# Changing a minibinder against the dsRNA-binding fold of rice Dicer homolog 1

An arginine projects from a helix in the Dicer dsRNA-binding fold domain of endoribonuclease Dicer homolog 1, from Oryza sativa subsp. japonica, placing a positive charge beside a strip of leucines and alanines. This surface was the target of a 92-residue minibinder. All structures here were computed, and the effect of each change was judged from a prediction of the interface, not from a measurement.

Target sequence: AVGLIHFYCSQLPSDRYSILHPEFIMQKYEKPGGSVEYSCKLQLPCNAPFEKLEGPICSSIRLAQQAVCLAACKKLHEMGAFTDTLLPDRGSGEGE

Starting binder sequence: SNLSEAEADRIADVPEILMNSFVAIMTTTGSEKEAHRRFYRVVKRVRKRVAGFPALVAFTDRILKTIEENGSISLSELIDLEYNHVLDVINN

The starting binder used mainly its first and fourth helices. On helix 1, D9 hydrogen-bonded to target S60, D13 formed a salt bridge with target R62, and E16 hydrogen-bonded to target Q66 and the backbone of target A1, V2 and G3. Helix 4 lay along the target helix carrying L63, L70 and K74.

Each candidate was made from the best design so far, called the parent, and compared with it. All changes were in the binder.

## Candidate 1: D9A/E16D/I90S

D9A/E16D/I90S was predicted to be tolerated, with no clear gain. A9 lost the hydrogen bond to target S60. The shorter D16 still reached the backbone of target A1, V2 and G3 but no longer Q66, while S90 added hydrogen bonding to target S59. The binder also shifted, and gains may have offset losses. The starting design remained the parent.

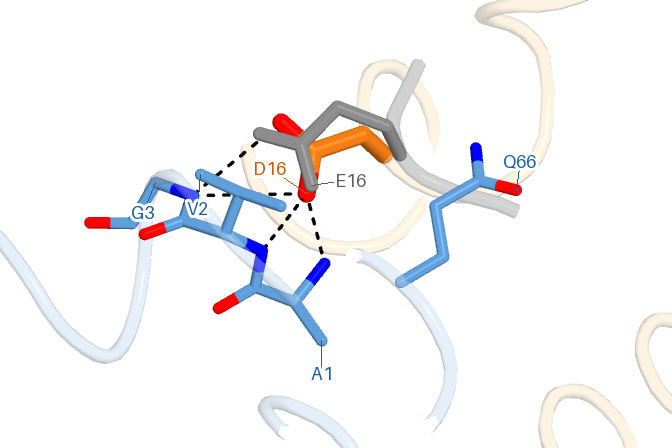
E16D is shown near target A1, V2, G3 and Q66, with the old side chain gray, the new one orange and target residues blue. Only one of the repeated predictions is pictured each time, with dashes for its possible hydrogen bonds; the description keeps to bonds found in a majority of the models.

## Candidate 2: P54K/I90V

The calculation favored P54K/I90V. Valine, one carbon smaller than isoleucine, stayed against target P56 but left C58, and binder D9 gained a salt bridge with target R62. Position 54 had no steady target contact before or after, although replacing a proline could have stabilized helix 3. Neither change could be credited alone, and both were carried forward.

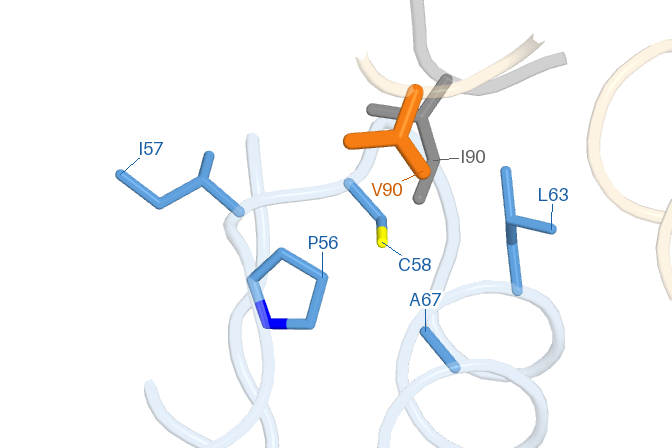
I90V is shown with target P56, I57, C58, L63 and A67.

## Candidate 3: K65R/Y83L

K65R/Y83L was predicted to be slightly advantageous. Leucine rested on target L70, A71 and K74 just as tyrosine had, suggesting that this largely nonpolar patch needed neither a ring nor a hydroxyl. Position 65, in helix 3, stayed out of the interface. The contacts did not explain the small gain. This candidate became the parent.

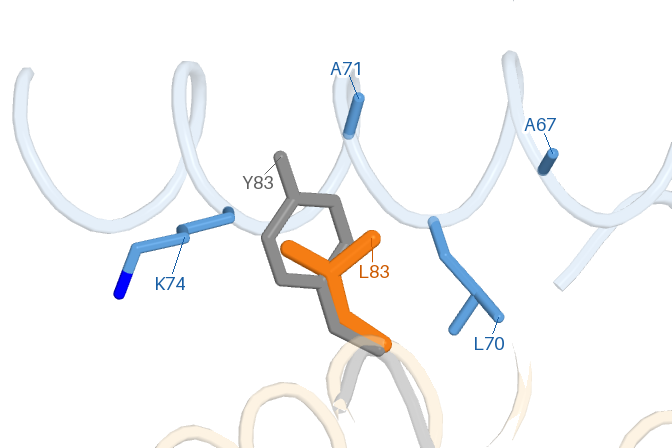
Y83L is shown facing target A67, L70, A71 and K74.

## Candidate 4: D9W/L75V

D9W/L75V was strongly disfavored by the calculation. In the parent, D9 bonded to target S60 and R62, and L75 lay against target F82, D84 and L86. Tryptophan may have been too bulky, or valine too short, but the binder could not be placed reliably, so there were no new contacts to interpret. The parent was kept.

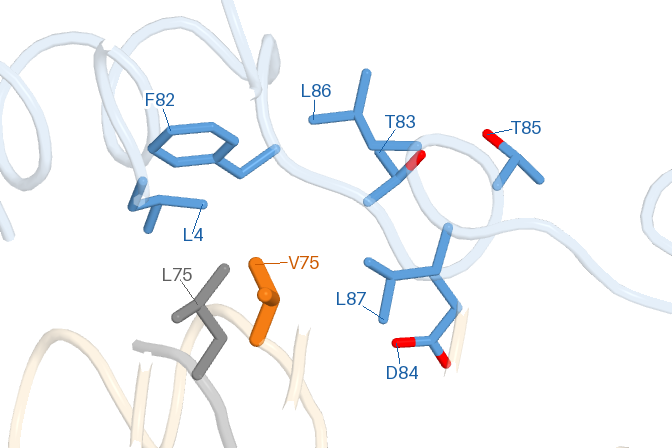
L75V is shown with target L4 and the stretch from F82 to L87.

## Candidate 5: D9A/A12V/L83Y

D9A/A12V/L83Y was predicted to be very damaging. A9 gave up the polar bonds to target S60 and R62, and position 12 moved from target R62 and L63 to Q66. Y83 touched target L70 and K74 but not A71. The binder shifted, with its E5 and A8 losing their contacts. Valine may have crowded a spot suited to alanine, though it was never tested alone. None of these changes was retained.

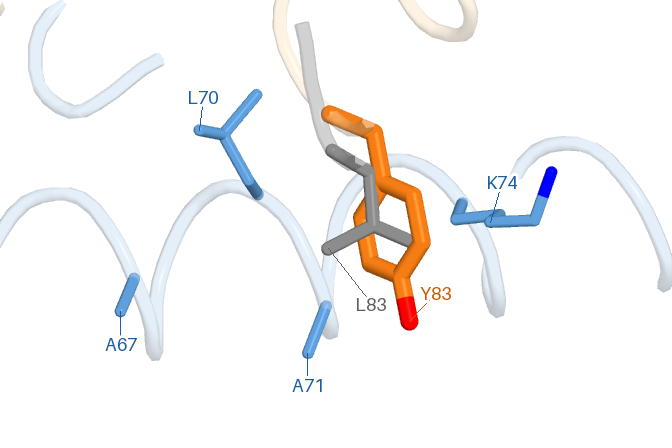
L83Y is shown beside target A67, L70, A71 and K74.

## Candidate 6: L3Q/V89G

The calculation heavily disfavored L3Q/V89G. Binder L3 had only grazed target S59, as V89 had target L63, and neither replacement held a contact. Binder E5 and A8 again came away from the target. Such faint original contacts hardly accounted for the size of the loss, but flexible glycine may have weakened the end of helix 4. The parent stood.

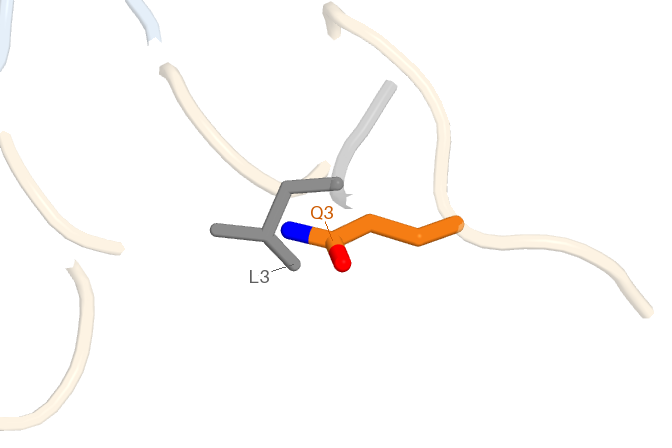
L3Q is shown with the old binder laid onto the new pose and no target residue near enough to draw.

## Candidate 7: M26F/G30T

M26F/G30T was predicted to be neutral. Neither position had a steady target contact in the parent. Afterward, F26 merely brushed target T85 and T30 remained out of contact, while binder S76 lost a hydrogen bond to target D84. This edge of the interface apparently had room for larger side chains without rewarding them, and the parent was unchanged.

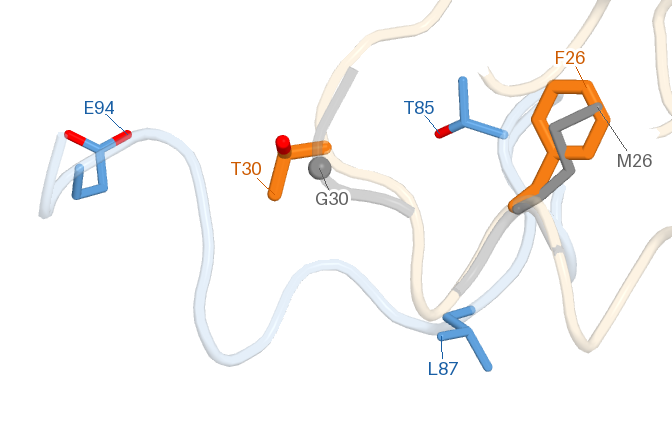
M26F/G30T is shown with target T85, L87 and E94.

## Candidate 8: S31W/L75R/L83V

S31W/L75R/L83V was disfavored by the calculation. R75 kept target F82 but traded D84 and L86 for L87 and a hydrogen bond to S92. V83 reached only target L70, leaving A71 and K74, and W31 found no steady partner. Thinner packing at 83 or a charge among nonpolar neighbors at 75 could each have contributed. The changes were dropped.

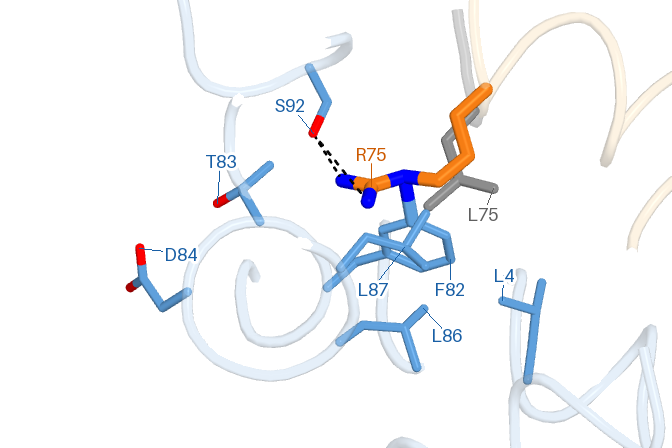
L75R is shown among target residues including F82, D84, L86, L87 and S92.

## Candidate 9: F59L/L83Y

F59L/L83Y was predicted to be mildly damaging. Tyrosine touched the same target residues as leucine, and position 59, in helix 3, touched none. Elsewhere, binder M19 lost target L4 and binder L75 lost target F82, while other contacts formed. The cause might have been subtle repacking within the binder. The parent stayed in place.

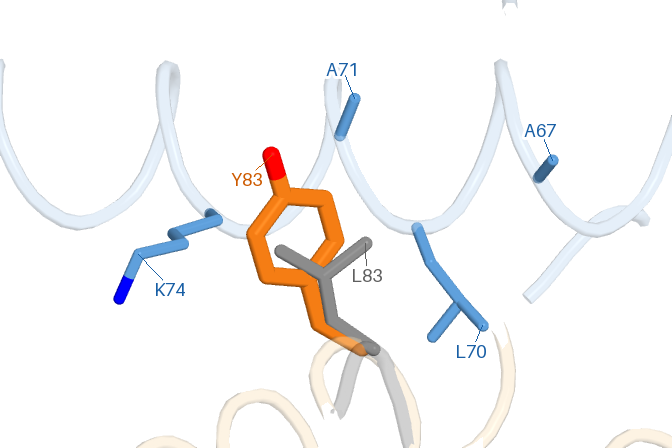
L83Y is shown against target A67, L70, A71 and K74.

## Candidate 10: E5Q/M26Q/S74R

The calculation disfavored E5Q/M26Q/S74R. Q26 gained a contact with target L86, and R74 lay against target D84 as serine had. However, Q5 left target S60, binder D9 lost its hydrogen bond to that serine, and binder A8 lost target S59 and L63. Loosening at the start of helix 1 plausibly outweighed the gains, and the candidate was set aside.

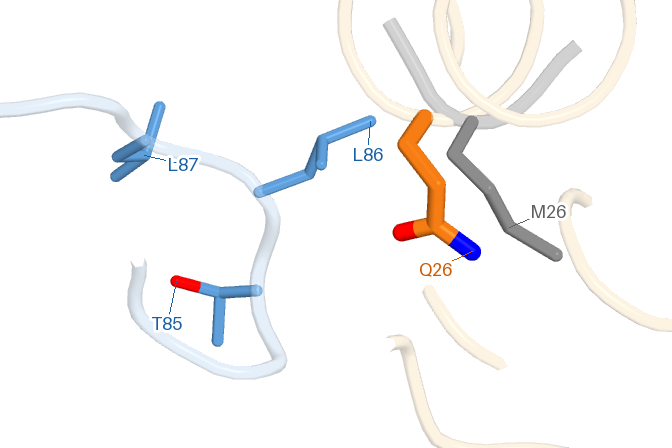
M26Q is shown near target T85, L86 and L87.

## Candidate 11: E16D/R47K/L83Y

E16D/R47K/L83Y was predicted to be severely damaging. D16 kept hydrogen bonds to the backbone of target A1 and V2 but lost G3 and Q66. Position 47 remained outside the interface, and Y83 preserved leucine's partners. Aspartate's shorter reach may have mattered, yet E16D had been tolerated in candidate 1, where the binder shifted and retained target G3. Any cost therefore seemed to depend on context. The parent was retained.

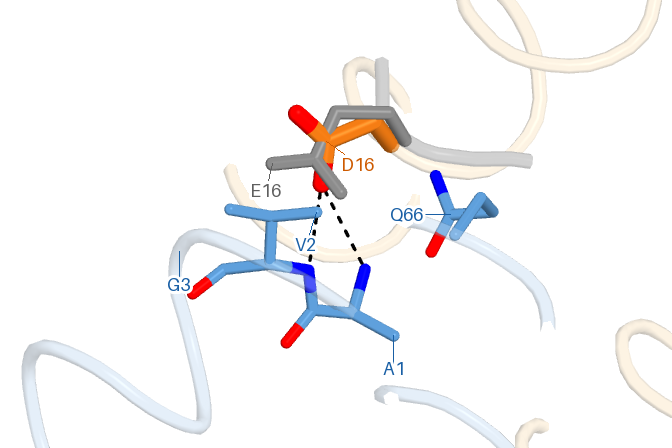
E16D is shown with target A1, V2, G3 and Q66.

## Candidate 12: L83Y/V90I

L83Y/V90I was disfavored by the calculation. Y83 still met target L70, A71 and K74, while I90 kept target P56 and exchanged L63 for C58. Binder A8 lost target S59 and L63. Because this candidate restored the original helix 4 while keeping K54 and R65, it suggested that L83 and V90, taken as a pair, had contributed to the earlier gains. Both stayed in the parent.

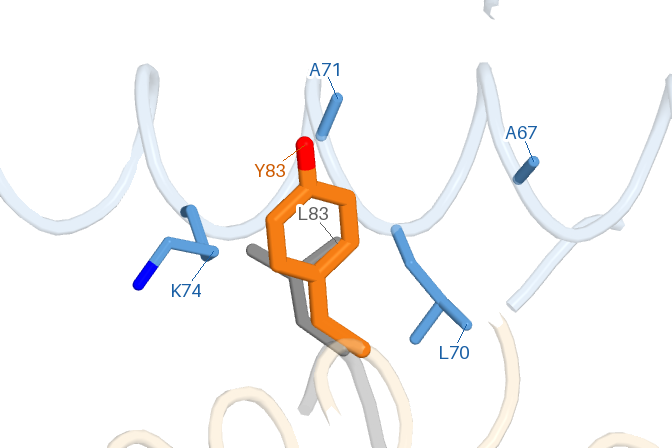
L83Y is shown alongside target A67, L70, A71 and K74.

## Candidate 13: M19I/M26I

The calculation strongly disfavored M19I/M26I. In the parent, M19 rested on target L4, whereas M26 had no steady partner. No trustworthy arrangement of the new complex emerged. Isoleucine branches near the backbone and may have been unable to mimic methionine's flexible reach. That made position 19 the likelier cause, though it was not isolated. Both methionines were kept.

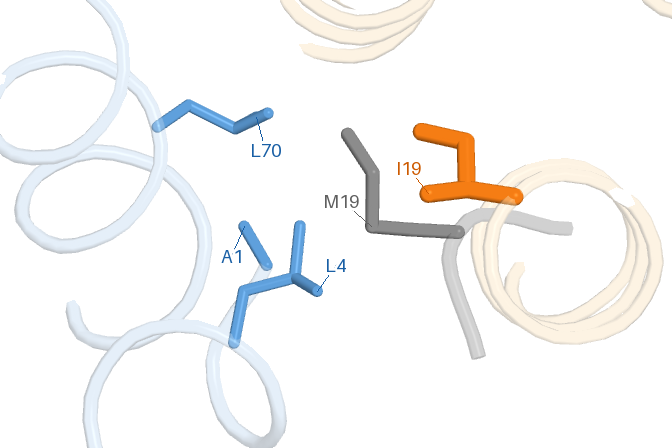
M19I is shown with target A1, L4 and L70.

## Candidate 14: P15L/A24S/K44R

P15L/A24S/K44R was slightly favored by the calculation. L15 lay on target Q66 as proline had, and positions 24 and 44 made no steady target contact. Binder L3 and S4 gained backbone hydrogen bonds to target S59, although the losses included the salt bridge from binder D9 to target R62. Proline lacks the amide hydrogen that a helix uses, so its removal may have let helix 1 settle better. All three changes entered the parent.

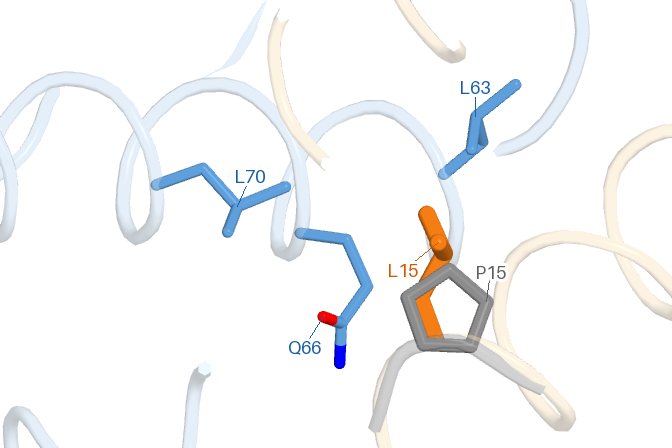
P15L is shown facing target L63, Q66 and L70.

## Candidate 15: T27V/S74N

T27V/S74N was predicted to be tolerated, without benefit. V27 only skimmed target L86, much as threonine had, and N74 picked up a contact with target D84. An added contact at the rim evidently did not ensure a better prediction. The parent did not change.

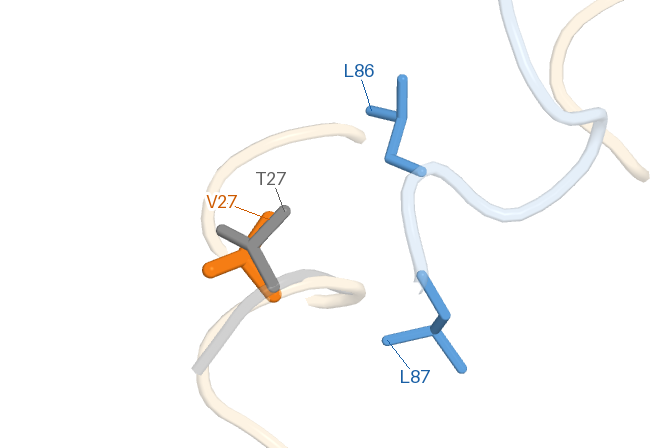
T27V is shown near target L86 and L87.

## Candidate 16: E16T/V90I

E16T/V90I was predicted to be damaging. T16 kept a hydrogen bond to target Q66 but lost the backbone of A1, V2 and G3, while position 90 moved from target C58 to P56. Backbone amides at the start of a helix are good partners for a carboxylate, which short, uncharged threonine probably could not replace. Isoleucine may have shared the blame, and neither change was kept.

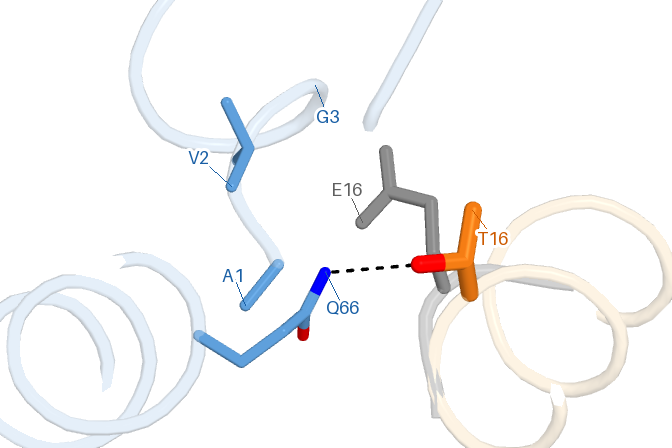
E16T is shown beside target A1, V2, G3 and Q66.

## Candidate 17: D9A/T66I/V90S

The calculation was indifferent to D9A/T66I/V90S. A9 lost the hydrogen bond to target S60, S90 still touched target C58, and position 66 stayed clear of the target. Binder L3, S4 and E5 lost their contacts, while binder F22, V23 and I79 gained target L86, L4 and L70, respectively. The new nonpolar packing may have compensated. The parent was kept.

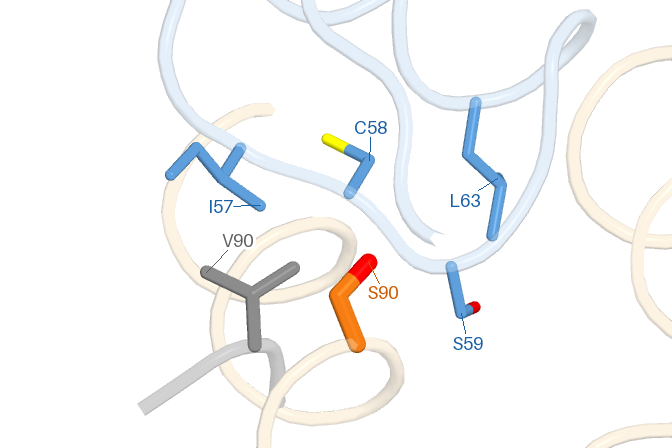
V90S is shown with target I57, C58, S59 and L63.

## The final design: P15L/A24S/K44R/P54K/K65R/Y83L/I90V

Candidate 14, which inherited the changes of candidates 2 and 3, was the best overall. The calculation strongly favored it over the starting design, and its interface was predicted with confidence.

Final binder sequence: SNLSEAEADRIADVLEILMNSFVSIMTTTGSEKEAHRRFYRVVRRVRKRVAGFKALVAFTDRILRTIEENGSISLSELIDLELNHVLDVVNN

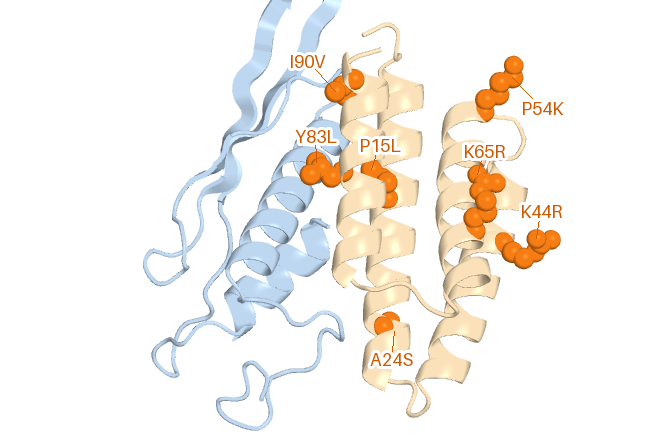
The whole final complex is shown with the target pale blue, the binder pale orange and side chains that differ from the start as orange spheres.

## What this target wants from a binder

On binder helix 1, the predictions favored glutamate at 16, long enough to reach both target Q66 and the backbone of A1, V2 and G3. The best design also kept an acid at 13 for target R62, although that position was never varied, along with alanine at 12 against target R62 and L63 and methionine at 19 against target L4. Aspartate at 9 was dispensable in some combinations.

On helix 4, the predictions favored aliphatic side chains: leucine at 75 for target F82, leucine at 83 for target L70, A71 and K74, and valine at 90 near target C58, where serine was also tolerated. Binder I79, D80, E82 and V86 added to this face but went untested. Replacing the helical prolines at 15 and 54 accompanied gains.

The predictions weighed against combinations that put bulk at 9 or 12, threonine at 16, isoleucine at 19, valine or arginine at 75, tyrosine or valine at 83, or glycine at 89, and aspartate at 16 was risky. Since every candidate carried several changes, each of these preferences is an inference. Together they favor a binder that keeps a long acidic side chain at the start of the target's first helix and lays medium-sized nonpolar side chains along the neighboring surface.